Researcher: The target is a FAM13A-like protein from Boreoeutheria, possibly a single domain: MPPPVVSLADCALFFCPWKPRRARAAGAAAAGRRAGSRPGEPRLFGVSLQELQQRGLAENGVPTAVRGVVEYLARHGLTQEGLFRVNGNMKVVEHLRMQMENGVHLQLGAQGEEQVRAAASLLKLFLRLLPERVIPASLQPRFLQLLQDRSNGVQETSLRDLLKELPDSHYSLLKYLCGFLTQVAANHVYNRMDIHNLATIFGPNFFQ

The starting nanobody, numbered sequentially along the chain, is: EVQLVESGGGLVQAGGSLRLSCVASGITSGLDYMAWYRQPPGNERDWVATIFLVNTYYADSVKGRFTVSRDNAKNTLYLQMNSLEPEDTATYYCWDYFDDIWGQGTLVTVSS

Co-folded model of the target and the binder:
Amino acid sequence: MPPPVVSLADCALFFCPWKPRRARAAGAAAAGRRAGSRPGEPRLFGVSLQELQQRGLAENGVPTAVRGVVEYLARHGLTQEGLFRVNGNMKVVEHLRMQMENGVHLQLGAQGEEQVRAAASLLKLFLRLLPERVIPASLQPRFLQLLQDRSNGVQETSLRDLLKELPDSHYSLLKYLCGFLTQVAANHVYNRMDIHNLATIFGPNFFQ
Amino acid sequence: EVQLVESGGGLVQAGGSLRLSCVASGITSGLDYMAWYRQPPGNERDWVATIFLVNTYYADSVKGRFTVSRDNAKNTLYLQMNSLEPEDTATYYCWDYFDDIWGQGTLVTVSS
Repeated sequence: MPPPVVSLADCALFFCPWKPRRARAAGAAAAGRRAGSRPGEPRLFGVSLQELQQRGLAENGVPTAVRGVVEYLARHGLTQEGLFRVNGNMKVVEHLRMQMENGVHLQLGAQGEEQVRAAASLLKLFLRLLPERVIPASLQPRFLQLLQDRSNGVQETSLRDLLKELPDSHYSLLKYLCGFLTQVAANHVYNRMDIHNLATIFGPNFFQ
Repeated sequence: EVQLVESGGGLVQAGGSLRLSCVASGITSGLDYMAWYRQPPGNERDWVATIFLVNTYYADSVKGRFTVSRDNAKNTLYLQMNSLEPEDTATYYCWDYFDDIWGQGTLVTVSS
């Protein structure tokens, strides 16, 4: 039997439960300072997708750092209970982030719940720190309106058209991540993370 | 906008080997979610193999004989076909899972 195949319309389910109500918490977070920024130092976090591509730190629009983390999770994390829902240890996550920022090869070879959770948290952190989120603020109202109207299946064509308005690097990263998250959802009997659970977590990470 | 072009088909004797290629071009797109299908003469398309990130999957009829792989630097997906049998005769297609795009196909004929 072929593995489950999820259409681009099914990928839109990752945005369905996203609501602006996290804006109250985001407002408090927006008052926070940008930890770890240093002028002139090469960095992977807090750098735009376009700049990462220009610096040769992305392959086919997907940052190599993201690809490393996602490939690790695809090998070792798909059956991890609570993947993406249970946060990794903050010290482990920060250690991994610093390894990546310093150009050290990320040491994700050891298996274990803490390593998997930290890698999953690192991916979410990368998405949150983008100076322009995967779904740019300029397109966000159109995405939110489309998702509100999606109760009738007619909106798939409109979603495909809207996705084509994304910058190429944003589209490629979104496609890459949605494909991975579909693979996570296909393992929900083991990891307990269905499409709805993943959408709740990743909606805020894709939007501003 | 993404285009897929298969190549490497041809005539081969039973027991032989072929390597098919699928070159992707167009807007920036990875080969992370790709599949091979085949259409035997007079029949519907059948699933052959899938590559989802680092995981590969095969139809029972080709397990152990076929291997899917990719070279992201060349934007090329491969299907290595070994121990070919006459029932492997088909037009082989690559398929982009998310964009729902098919190549034009490459014909493989396995003579007995």

Modeller: All structures and binding outcomes here are computed rather than measured.

Researcher: The first trial combines Y33E in the nanobody's CDR1 with D99R in CDR3. What happens?

Modeller: Predicted binding is greatly reduced, with no reliable placement on the target. Y33 hydrogen-bonds to the backbone of target Y176 and F180, while D99 forms a salt bridge with target K175. Arginine could repel that lysine, but either substitution may be responsible.

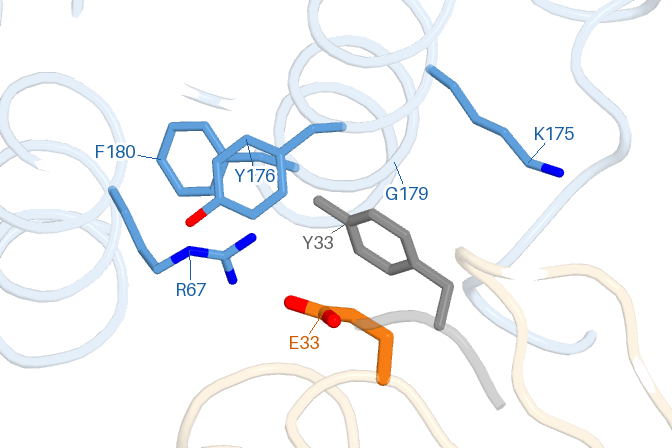
Y33E near target K175, Y176 and F180, with the old side chain gray, the new one orange and target residues blue. Each close-up shows one of several predicted models, with close polar atoms joined by dashes; the text counts only contacts that most of the models share.

Researcher: What about F52L, in CDR2?

Modeller: The modelled interface improves, so F52L is kept. Phenylalanine lies against target Q183; leucine also reaches P3 and V5, suggesting a better fit to this nonpolar loop. The gain comes although binder Y97 loses its hydrogen bond to the target V6 backbone.

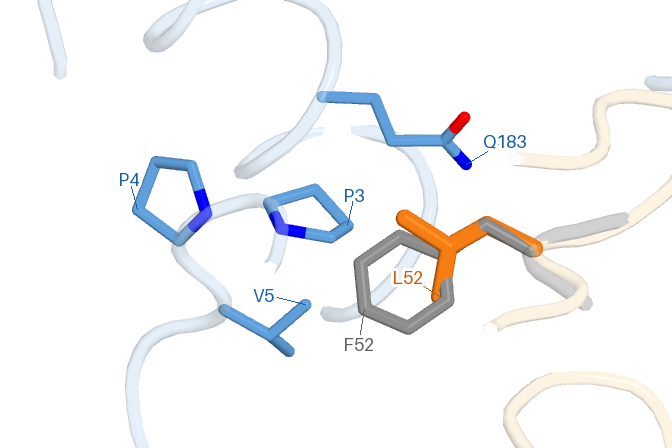
F52L beside target P3, V5 and Q183.

Researcher: And Y33D on its own?

Modeller: It scores far below the best design so far and yields no dependable binding arrangement. Aspartate probably cannot replace the ring's contact with target Y176 and G179, or reach the backbone as the tyrosine hydroxyl does.

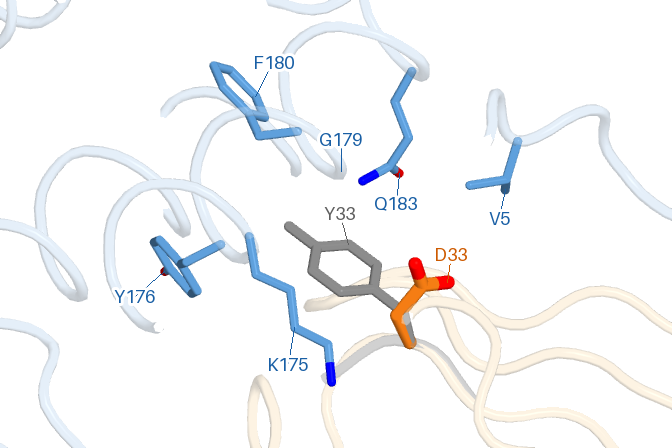
Y33D overlaid on the earlier pose, near target Y176, G179 and F180.

Researcher: How does L53I fare in CDR2?

Modeller: It is computed to be unfavorable. Both isomers touch target Y176 and F180, but isoleucine trades A74 for E71. Branching nearer the backbone may suit this helical surface less well.

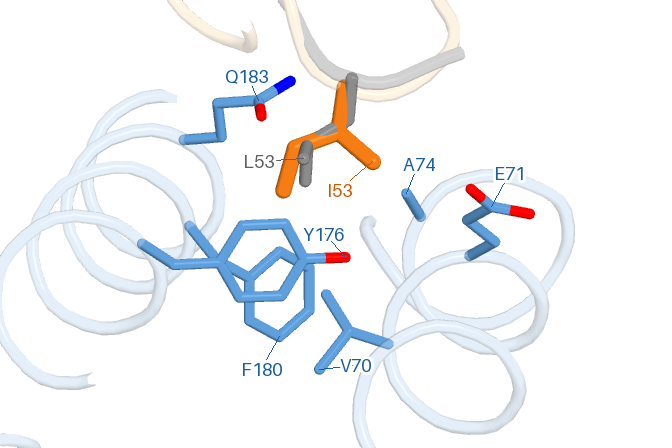
L53I among target E71, A74, Y176 and F180.

Researcher: What about L52K with D100Y in CDR3?

Modeller: The pair is strongly disfavored by the calculation, and the placement becomes uncertain. D100 only grazes target R160, whereas L52 nestles against P3, V5 and Q183. A charge in that largely nonpolar spot could be costly, though the two effects cannot be separated.

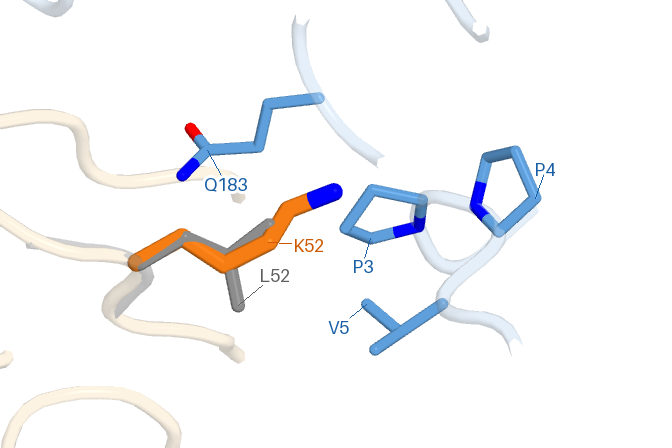
L52K overlaid on the earlier pose, beside target P3, V5 and Q183.

Researcher: And S29L with D32T, both in CDR1?

Modeller: Predicted binding is sharply reduced, leaving no trustworthy pose. Leucine cannot make the serine's side-chain hydrogen bonds, and S29 bonds to target K175. Threonine lacks the charge for D32's salt bridge with target R67. Either loss could matter.

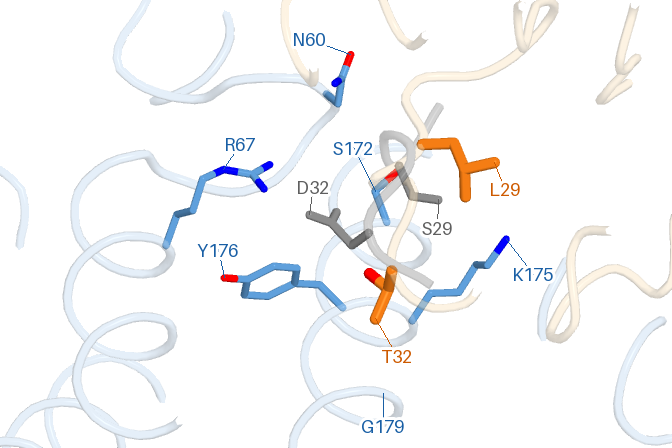
S29L and D32T near target R67, S172, K175 and Y176.

Researcher: What does Y57F do in CDR2?

Modeller: Predicted binding is essentially unchanged, and Y57 stays. Either ring rests against target P3, so the hydroxyl appears dispensable.

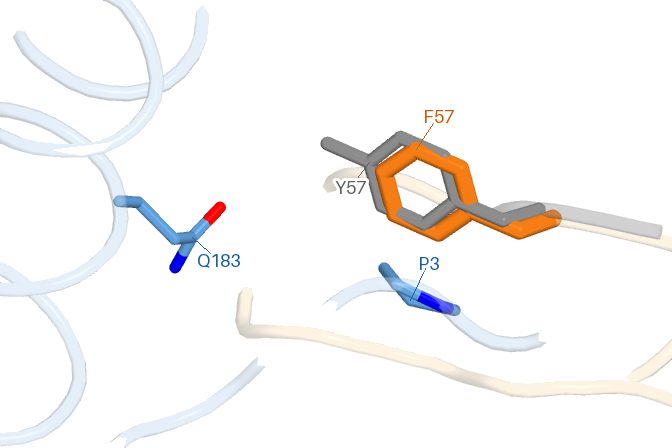
Y57F beside target P3 and Q183.

Researcher: And L52I?

Modeller: It scores below leucine. Isoleucine keeps target P3 and Q183 but misses V5, as phenylalanine does. Shape seems to matter here as well as hydrophobicity.

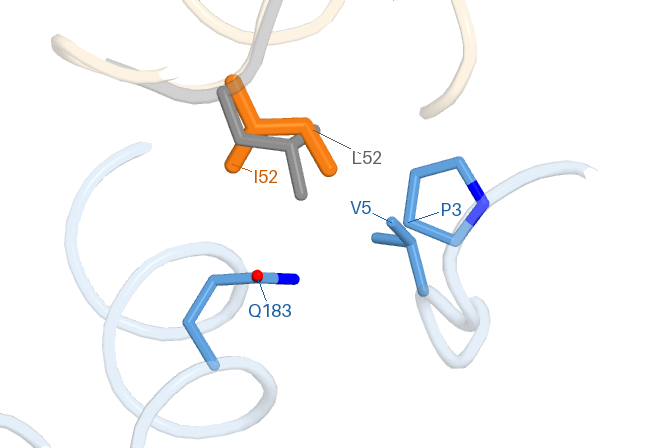
L52I with target P3, V5 and Q183.

Researcher: What happens with T28M, in CDR1?

Modeller: It is favored by the calculation and joins F52L. The backbone hydrogen bond to target S172 remains, while the longer, flexible side chain reaches target Q53, N60, G61 and D168. That added surface plausibly explains the gain. Elsewhere, binder D99 gains a backbone hydrogen bond to target R160, and binder S29 loses some contact.

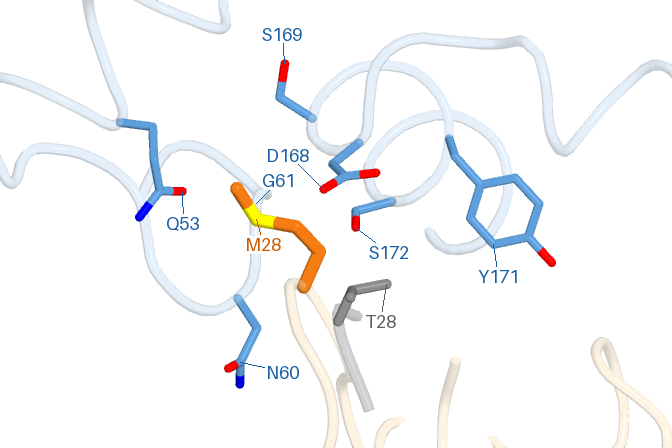
T28M among target Q53, N60, G61, D168 and S172.

Researcher: How about F98H, in CDR3?

Modeller: The modelled interface deteriorates. Phenylalanine sits against target L8, C11 and K175. Histidine exchanges C11 for C178 and hydrogen-bonds to the K175 backbone, but this mostly nonpolar pocket probably prefers the more hydrophobic ring. Binder M28 also loses target Q53 and G61.

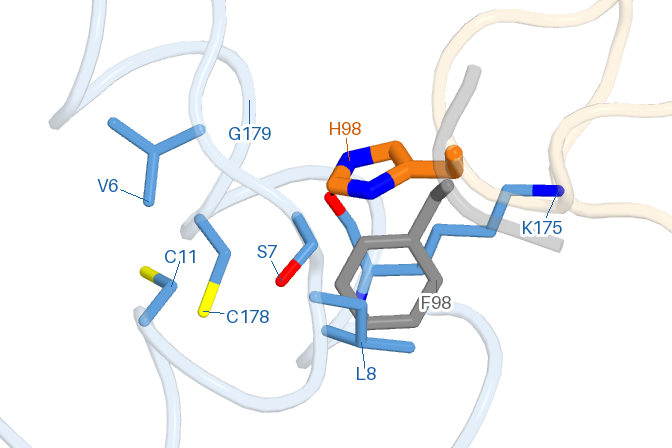
F98H among target L8, C11, K175 and C178.

Researcher: What comes of D32Q with D99N?

Modeller: Together they are computed to be highly unfavorable. Both acids become neutral amides, the salt bridges to target R67 and K175 disappear, and position 99 loses its hydrogen bonds to target Y171 and R160. The nanobody shifts, and its M28 lets go of target S172. Charge pairing looks important, although neither bridge is tested alone.

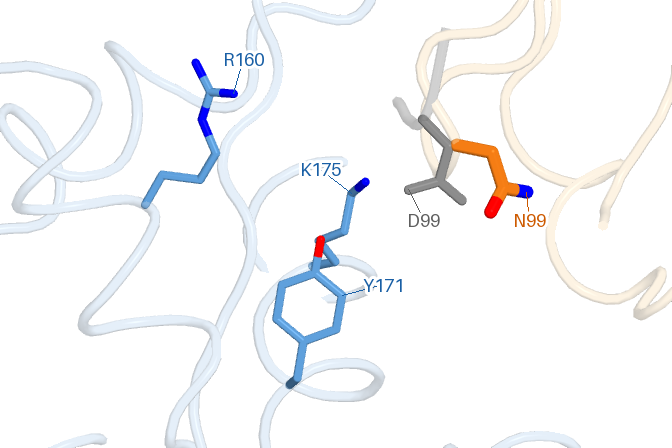
D99N near target R160, Y171 and K175.

Researcher: And D32T paired with N55E in CDR2?

Modeller: This scores far below the best design so far. T32 still touches target Y176 but loses the R67 bridge, and binder Y33 loses its hold on Y176. Position 55 barely meets the target with either side chain. Every trial replacing D32 fares badly, which implicates it, but each includes another substitution.

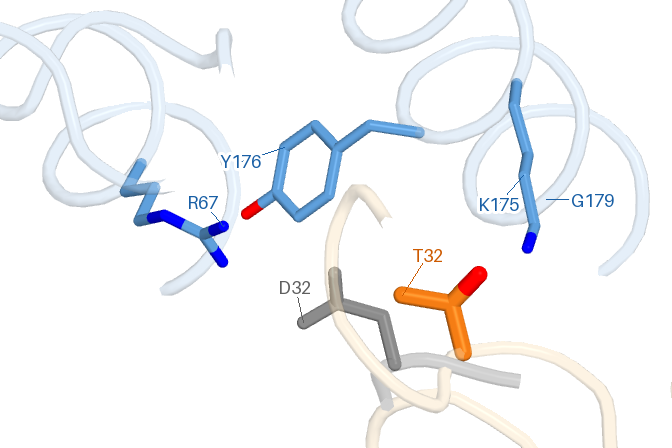
D32T near target R67, K175 and Y176.

Researcher: What about G30N in CDR1 with Y97F in CDR3?

Modeller: Predicted binding is improved, and both are carried forward. Glycine only brushes the target, whereas asparagine hydrogen-bonds to the backbone of target N60. Position 97 touches target V5 with either ring, and binder D99 adds contact with target K175. The new hydrogen bond is a plausible cause, but neither substitution is isolated.

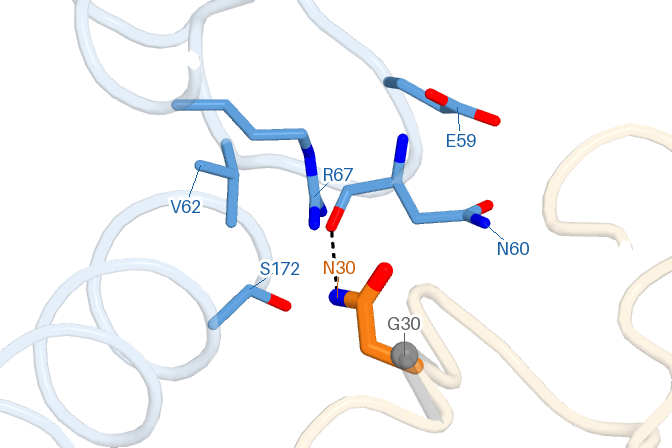
G30N near target E59, N60 and R67.

Researcher: Then what does N30D do?

Modeller: The modelled interface deteriorates greatly. Aspartate gains a salt bridge with target R67 but loses the bond to the target N60 backbone. Its side chain cannot donate a hydrogen bond, and R67 already pairs with binder D32, so a second acid may bring more repulsion than benefit.

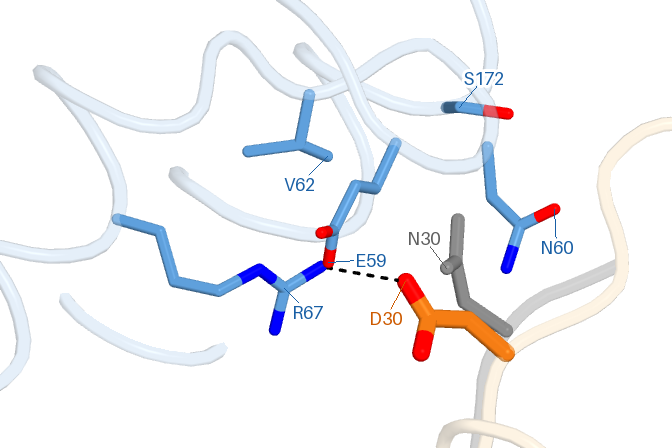
N30D near target E59, N60 and R67.

Researcher: And V54I, in CDR2?

Modeller: It scores about level with valine, which stays. Both touch target E71, A74 and R75, so the extra carbon apparently adds little.

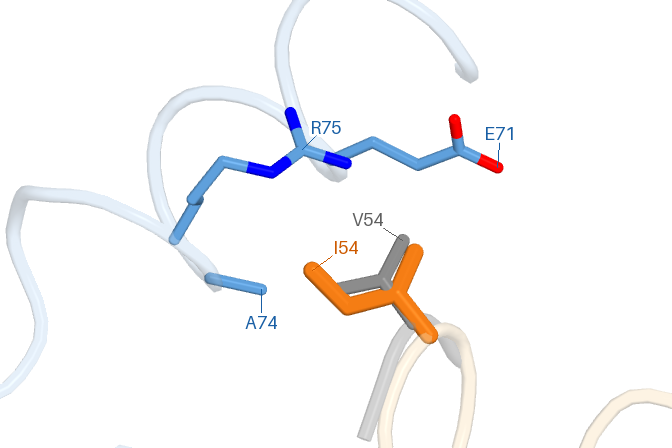
V54I against target E71, A74 and R75.

Researcher: How about S29N with N55S?

Modeller: Predicted binding is about the same, and neither is kept. Position 29 now hydrogen-bonds to target N60 through its own backbone, which either residue can supply. Position 55 goes from marginal contact to nothing steady.

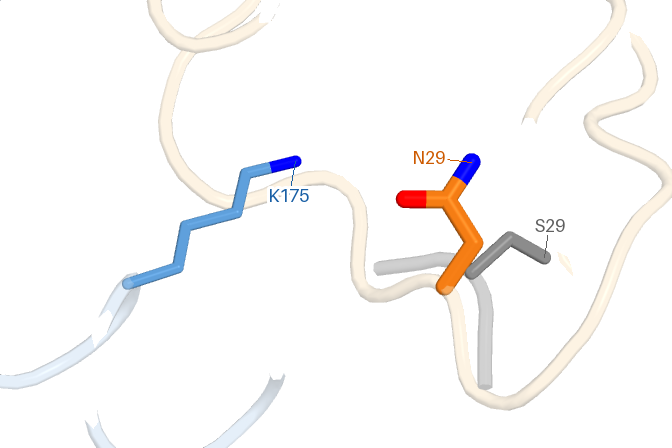
S29N beside target K175.

Researcher: Which design is best overall?

Modeller: The one carrying T28M, G30N, F52L and Y97F, which scores far above the start and has a confidently predicted interface: EVQLVESGGGLVQAGGSLRLSCVASGIMSNLDYMAWYRQPPGNERDWVATILLVNTYYADSVKGRFTVSRDNAKNTLYLQMNSLEPEDTATYYCWDFFDDIWGQGTLVTVSS

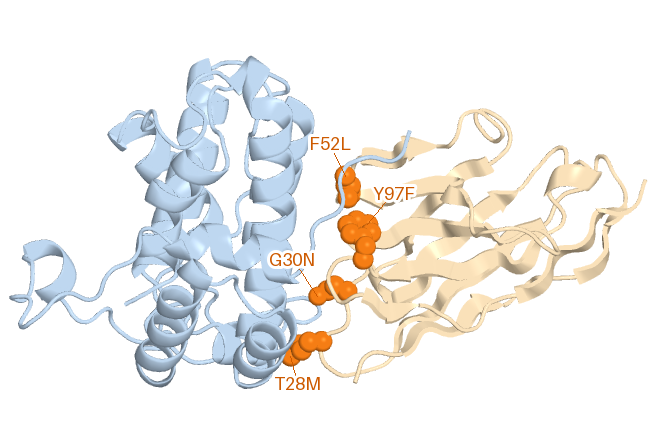
The final complex, with the target pale blue, the binder pale orange and substituted side chains as orange spheres.

Researcher: What does this target want from a binder?

Modeller: The predictions favor binder Y33 against the target helix bearing Y176 and F180, with acids nearby: D32 for target R67, and D96 and D99 for target K175. In CDR1 they also favor a long, flexible side chain at 28 and a neutral hydrogen-bond donor at 30, both reaching the target's N60 loop.

Among the nonpolar contacts, they prefer leucine at binder positions 52 and 53, and phenylalanine at 98 against target L8 and C11. Binder W47, W95 and rings at 57 and 97 cover the target's N-terminal loop, though the tryptophans are untested. Positions 54 and 57 tolerate the conservative substitutions tried.

The calculations argue against acids at 30 or 33, isoleucine at 52 or 53, and histidine at 98. On the less direct evidence of paired substitutions, they also discourage lysine at 52 and removing the charges at 32 and 99.